Side-chain replacements in a minibinder against a DUF5348 domain-containing protein

Target, a DUF5348 domain-containing protein from Eubacteriales: MIGQLIWNHDRPDIAFDTGALYGGLHRGDCFQCRVDERWLNVRLEYANDWVLIHSDGSIPIRYGVLVRI

Starting minibinder, 92 residues: MSEAKKEELIQTLIQLLREAGFFDDLSEETQRFMARLILNRILTDGFDEEFVIAHIASFVQPALERDRDRTIRRIERIVERFRDEYERVKAQ

Folding the sequences together gives this model.
């Protein structure tokens, strides 16, 4: 399922092109993020702010990017 | 609504958001997906300005953090222009 990573009220969420919402993402949730025409496996975490963890480091979240879960 | 009209509206929304600088770092694939998402919601549930504003705002949190009032006004202008175009295309 492909959707867009959005900021929804107080947490990251996914909006699908049907208009449905995933319903709020949580720490530890894993999905894929579209970066440079590749799907990267990421894990959502929270420290000082929400971040995506990929392999060897953190990626700042860019809301609007495509995700697959 | 015809596929040609849908395509016209998708491109209009993409252009409005690019002109505002909200899309500069997103791929064309992503921009199109977002515009289609907004249009599909409008076609299903009607033009809900609050929904469209909120959805655009979800993508521009850094701009909101820098200057919330200015960013909201820019989003509102985009939504107003898009509503006008939507009504024009729909009336054809």
């Amino acid at each position: 399922m492909i959707g867009q990573l959005i900021w929804n009220h107080d947490r990251p969420d996914i909006a699908f092109d049907t208009g449905a919402l995933y319903g709020g993402l949580h720490r530890g949730d894993c999905f894929q993020c579209r970066v440079d025409e590749r799907w990267l496996n990421v894990r959502l975490e929270y420290a000082n702010d929400w971040v995506l963890i990929h392999s060897d480091g953190s990626i700042p979240i860019r809301y609007g990017v495509l995700v697959r879960i | 609504m015809s596929e040609a009209k849908k395509e016209e509206l998708i491109q209009t929304l993409i252009q409005l958001l690019r002109e505002a600088g909200f899309f500069d770092d997103l791929s064309e694939e992503t921009q199109r997906f977002m515009a289609r998402l907004i249009l599909n919601r409008i076609l299903t549930d009607g033009f809900d300005e609050e929904f469209v504003i909120a959805h655009i705002a979800s993508f521009v949190q850094p701009a909101l953090e820098r200057d919330r009032d200015r960013t909201i006004r820019r989003i509102e202008r985009i939504v107003e222009r898009f509503r006008d175009e939507y009504e024009r295309v729909k009336a054809q």

The site on the target combines strand residues, including I2 to N8, A15 and G64 to L66, with loop residues F16 to L21, R62 and Y63. The binder meets it mainly through helix 2, along with the preceding loop and parts of helices 3 and 4. All structures and outcomes here are computed, and none is measured experimentally. Each variant is made from and compared with the best design so far, called the reference.

1. The binder replacement R36→G removes a helix 2 side chain that only grazes target D17. The variant comes out far behind in the prediction. It has no reliable pose, so contacts cannot explain the result, although glycine may weaken the helix and gives up a positive charge near the aspartate.

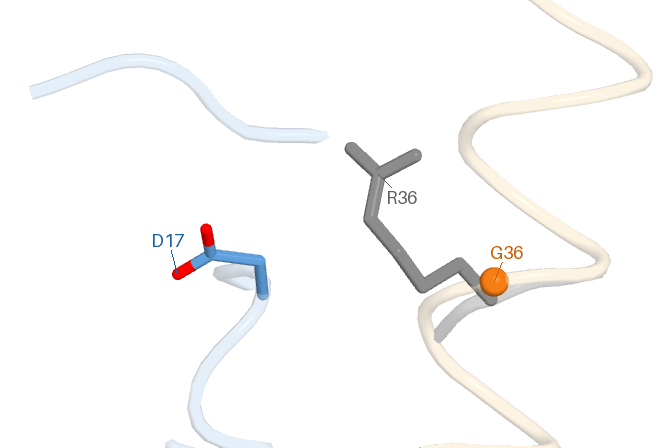
R36→G beside target D17, with the old side chain in gray, the new residue in orange and the target in blue. Only one of the repeated predictions is pictured each time, with dashes for its possible hydrogen bonds; the discussion ignores those that don't recur across predictions.

2. L37→F and T44→K are made together in helix 2. Binder L37 rests against target A15, F16 and D17, while binder T44 has no lasting contact. The calculation strongly favors the pair, which becomes the reference. F37 lies against target A15, G19 and L21, and K44 just brushes target T18. The binder's T30 backbone gains a hydrogen bond to target Q4, while its E29 loses a salt bridge to target R34 and its M34 stops packing against target Q4. The larger ring plausibly covers the loop better, but this variant cannot apportion the gain between the replacements.

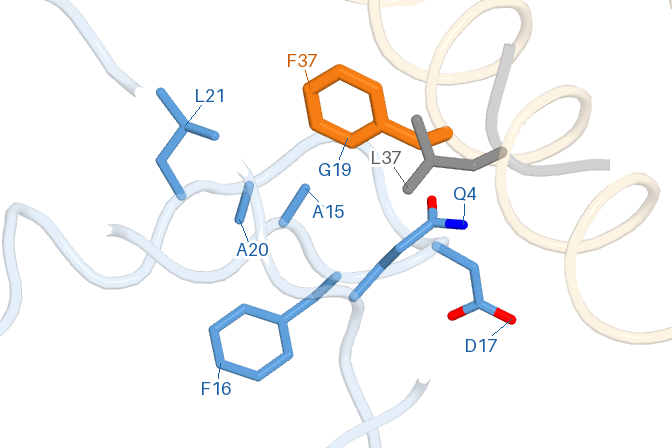
L37→F among target A15, F16, D17, G19 and L21.

3. Q15→A shortens a residue in binder helix 1 that has no persistent contact with the target. The prediction is essentially unchanged, and the reference stays. Alanine is likewise out of contact, and the loss of packing between binder L26 and target G64 has no evident cost.

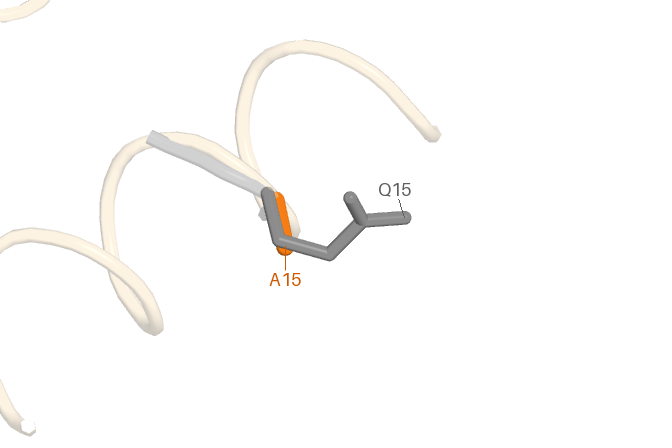
Q15→A, with no target residue near enough to show.

4. R41→Q replaces a helix 2 arginine that lies against target G19 and hydrogen bonds to its backbone. This variant is strongly disfavored by the calculation. Glutamine only skims target T18 and G19, and binder F37 shifts from target L21 toward target F16 and D17. Arginine's length is probably needed to reach the loop backbone.

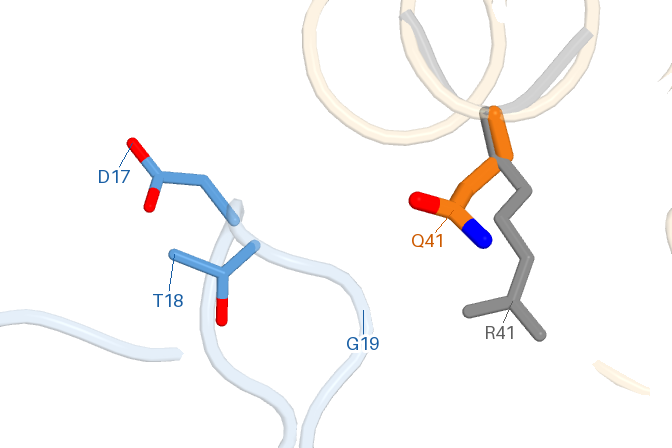
R41→Q near target D17, T18 and G19, with the old binder superimposed on the new pose.

5. F59→E changes a helix 3 residue whose ring sits among target Q4, I6, Y63 and G64 and whose backbone hydrogen bonds to target R62. In the prediction it falls far behind. Glutamate keeps that bond, touches target I6 and G64 and hydrogen bonds to target Q4, but no longer covers target Y63. Binder T30 also loses its bond to target Q4. A carboxylate, being costly to bury, is likely a poor match for this partly nonpolar patch.

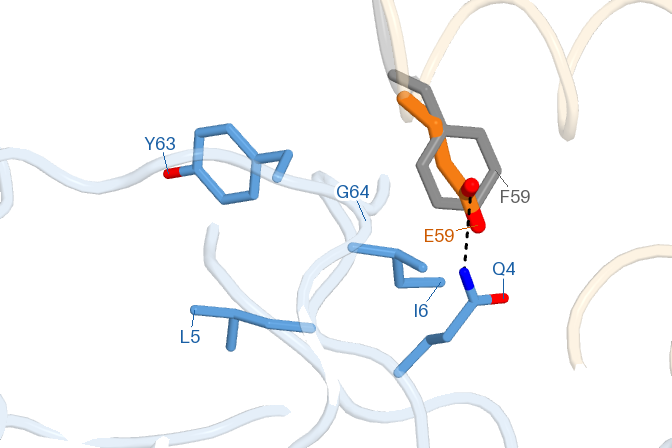
F59→E with target Q4, I6, Y63 and G64.

6. F37→M exchanges the binder ring that covers target A15, G19 and L21 for a flexible chain. The calculation disfavors it by a wide margin. Methionine contacts target D17 and G19, and binder F59 loses target Y63, although binder E29 regains its salt bridge with target R34. The ring itself thus appears to matter, perhaps because it spans target A15 and L21 as neither methionine nor leucine does.

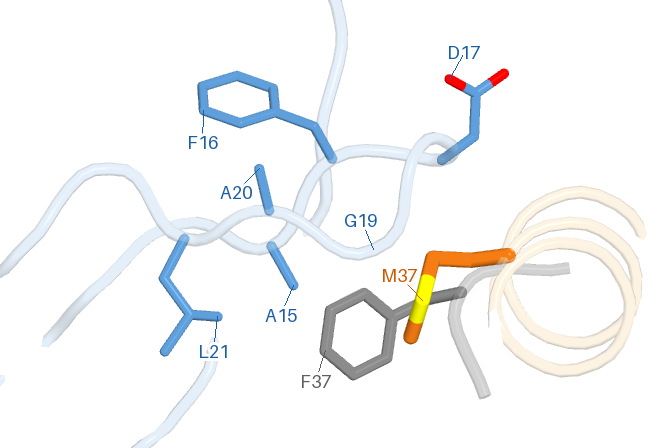
F37→M beside target A15, D17, G19 and L21.

7. L26→V and S58→Y alter a binder loop residue lying against target R62 and G64 and a helix 3 residue lying against target W7. Together they come out far behind in the prediction. No dependable pose emerges. Valine may be too short or tyrosine too bulky, but the effects cannot be separated.

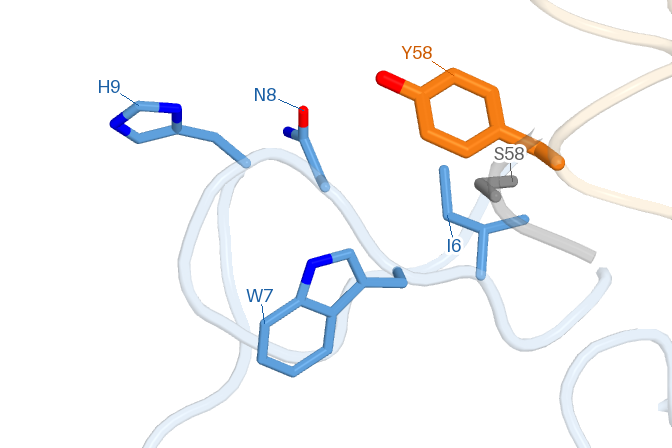
S58→Y near target I6, W7, N8 and H9.

8. N40→H is combined with F59→A. In helix 2, N40 hydrogen bonds to the backbone of target D17 and touches target T18, while binder F59 covers target Q4, I6, Y63 and G64. The combination is heavily disfavored by the calculation. Histidine preserves the asparagine's contacts, whereas alanine scarcely reaches target Q4, Y63 and G64. Loss of the ring is the likelier cause, in keeping with variant 5, though a cost from histidine is not excluded.

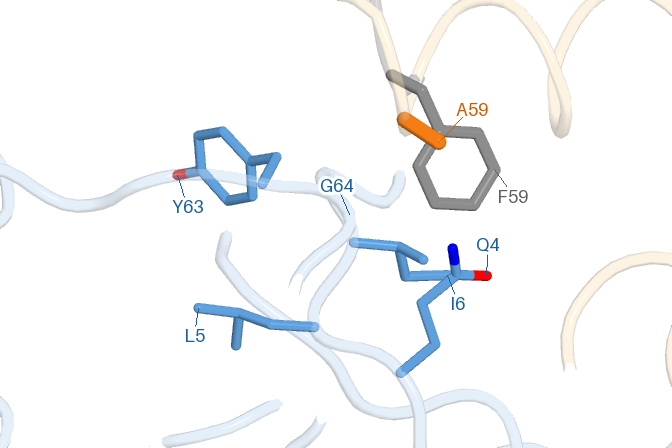
F59→A with target Q4, I6, Y63 and G64.

9. F33→L and F37→L replace neighboring rings on helix 2. The former contacts target I2, G3, Q4, F16, D17 and L66, and the latter target A15, G19 and L21. The prediction puts this variant far behind. The binder adopts a different pose, with its L33 on target W39 and L66 and its L37 on target G3 and D17. Leucines may be too small to hold the helix in place, but position 33 is not tested alone.

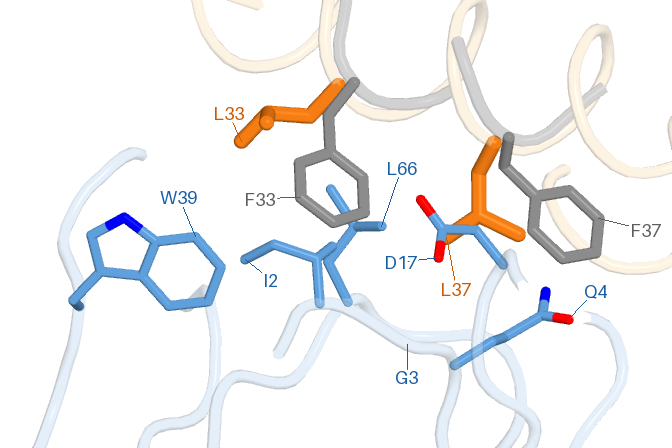
F33→L and F37→L with target I2, G3, Q4, D17, W39 and L66, the old binder superimposed on the new pose.

10. L26→I substitutes an isomer for the binder loop leucine that touches target R62 and G64. The variant comes out behind in the prediction. Isoleucine holds no steady contact, binder D25 and F59 lose their polar links to target R62, and binder T30 loses its bond to target Q4. Branching close to the backbone, a feature shared with the earlier valine, may fit this loop poorly.

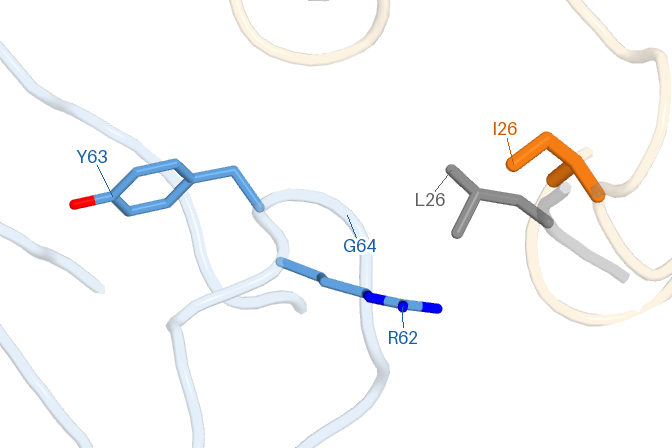
L26→I near target R62, Y63 and G64.

11. S58→G removes the helix 3 side chain resting on target W7. The calculation strongly favors this variant, and it becomes the reference. Glycine only lightly touches target W7 and Y63, while binder T30 gains contact with target G64. These contacts hardly explain so large a gain, but the absence of a side chain may let the binder settle closer.

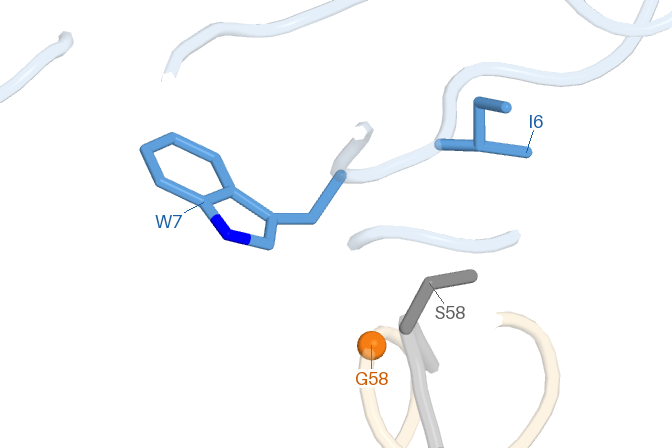
S58→G beside target I6 and W7.

12. G58→E adds a charged side chain where the binder just brushes target W7 and Y63. It lands far behind in the prediction. Glutamate touches the same residues no more firmly, and binder L26, T30 and F59 lose contact with target R62, G64 and I6, respectively. Bulk here seems to disturb the seating of the binder, which would also fit the serine and tyrosine results.

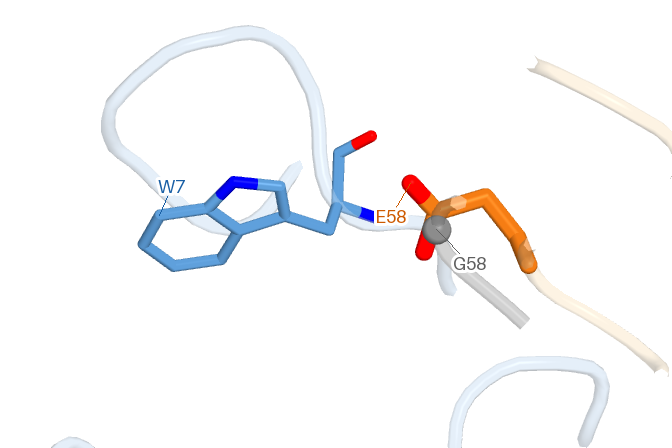
G58→E beside target W7.

13. M34→G strips the side chain from a helix 2 residue in marginal contact with target Q4. The calculation shows no real preference, and the reference is retained. Glycine remains marginal, binder T30 trades target G64 for target L66, and binder F37 picks up target F16. The methionine side chain apparently contributes little.

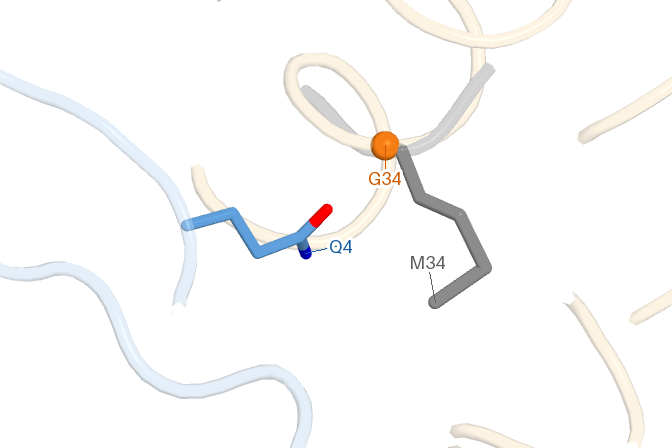
M34→G beside target Q4.

14. F22→V shrinks a binder loop residue that only grazes target R62. This replacement is disfavored by the calculation. Valine has no stable contact, and despite gains elsewhere, binder L26 and F59 lose their hold on target R62, as does binder T30 on target G64. The phenylalanine may act indirectly by supporting the binder's loop.

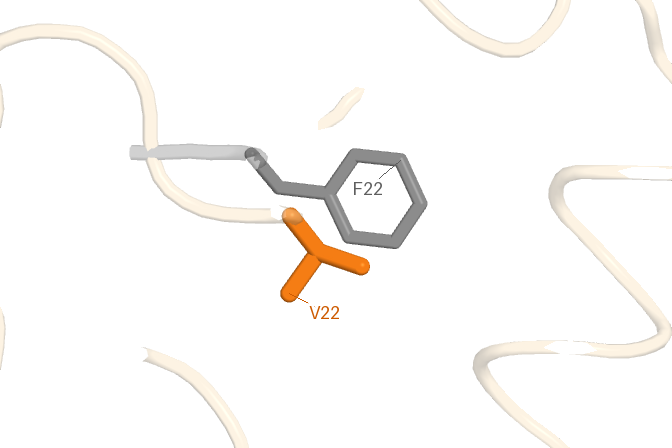
F22→V, with no target residue close enough to draw.

15. T30→E changes a helix 2 residue that touches target G64 and hydrogen bonds through its backbone to target Q4. The variant comes out ahead in the prediction and is carried forward. Glutamate keeps both interactions, adds packing against target L66 and forms a salt bridge with target R62. That arginine gives up its links to binder L26 and F59, and its salt bridge with binder D25 gives way to a backbone hydrogen bond. The binder's M34 backbone also bonds to target Q4. The longer, acidic side chain probably offers the arginine a better placed partner.

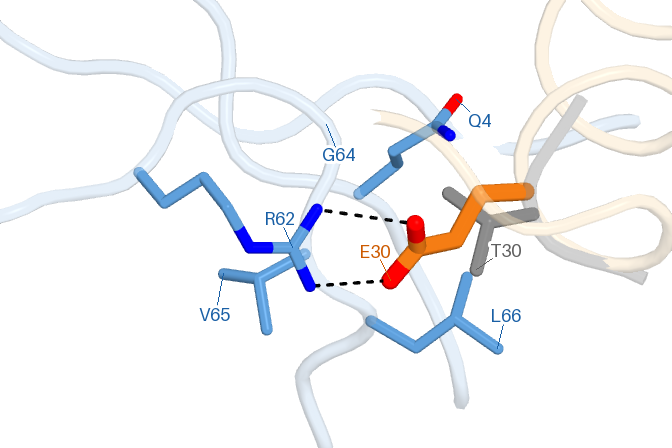
T30→E among target Q4, R62, G64, V65 and L66.

16. E29→Q neutralizes a helix 2 residue lying against target L66. The result is about level in the prediction, so glutamate stays. Glutamine makes the same contact, suggesting that charge matters little here.

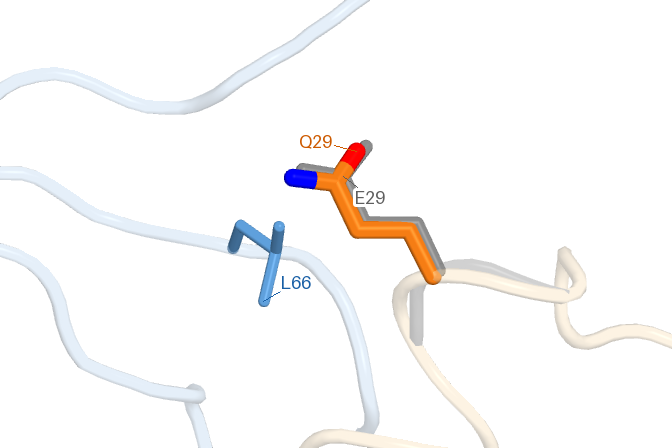
E29→Q beside target L66.

17. M34→G is made in the current reference, where the binder's M34 backbone hydrogen bonds to target Q4. The calculation neither favors nor disfavors it, and methionine is kept. The bond survives, as expected for a main-chain interaction. Binder H55 loses contacts with target N8 and L21, but gains by binder L26, R41 and F59 may compensate.

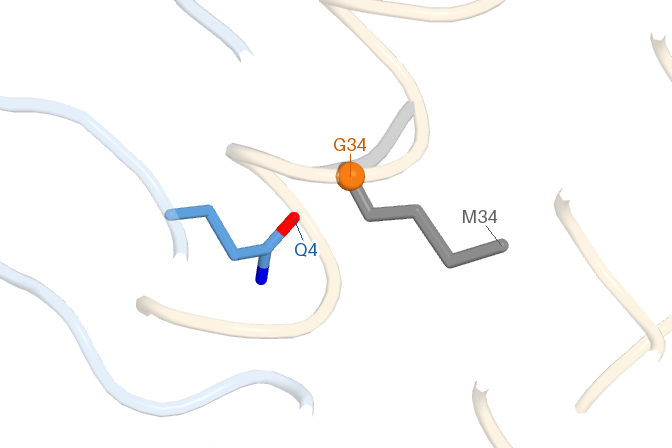
M34→G next to target Q4.

The best design overall is variant 15, which carries T30→E, L37→F, T44→K and S58→G. It comes out far ahead of the starting design in the prediction, with a confidently modelled interface.

Final sequence: MSEAKKEELIQTLIQLLREAGFFDDLSEEEQRFMARFILNRILKDGFDEEFVIAHIAGFVQPALERDRDRTIRRIERIVERFRDEYERVKAQ

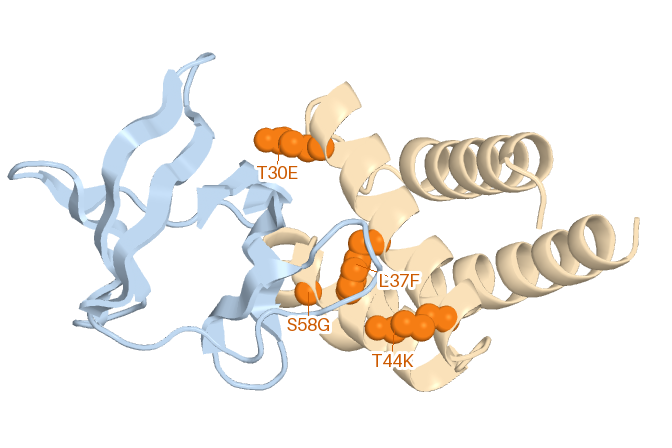
The final complex, with the target in pale blue, the binder in pale orange and side chains that differ from the start as orange spheres.

The predictions favor a binder built around aromatic rings: F37 across target A15, F16, G19 and L21, F59 against target Q4, I6 and G64, and, on less direct evidence, F33 over target I2 to Q4 and L66. Polar side chains flank these rings. In the binder, R41 and N40 hydrogen bond to the target backbone at G19 and D17, R36 pairs with target D17, and E30 pairs with target R62. Opposite target W7, glycine is the favored residue at binder position 58, where the final model shows a hydrogen bond between the two backbones.

The calculation argues against replacing the binder's interface rings with smaller, flexible or charged side chains, shortening its R36 or R41, adding bulk at position 58, or putting β-branched residues in place of its loop residues F22 and L26. Binder positions 15, 29 and 34 tolerate the replacements tried, and the separate value of K44 remains untested.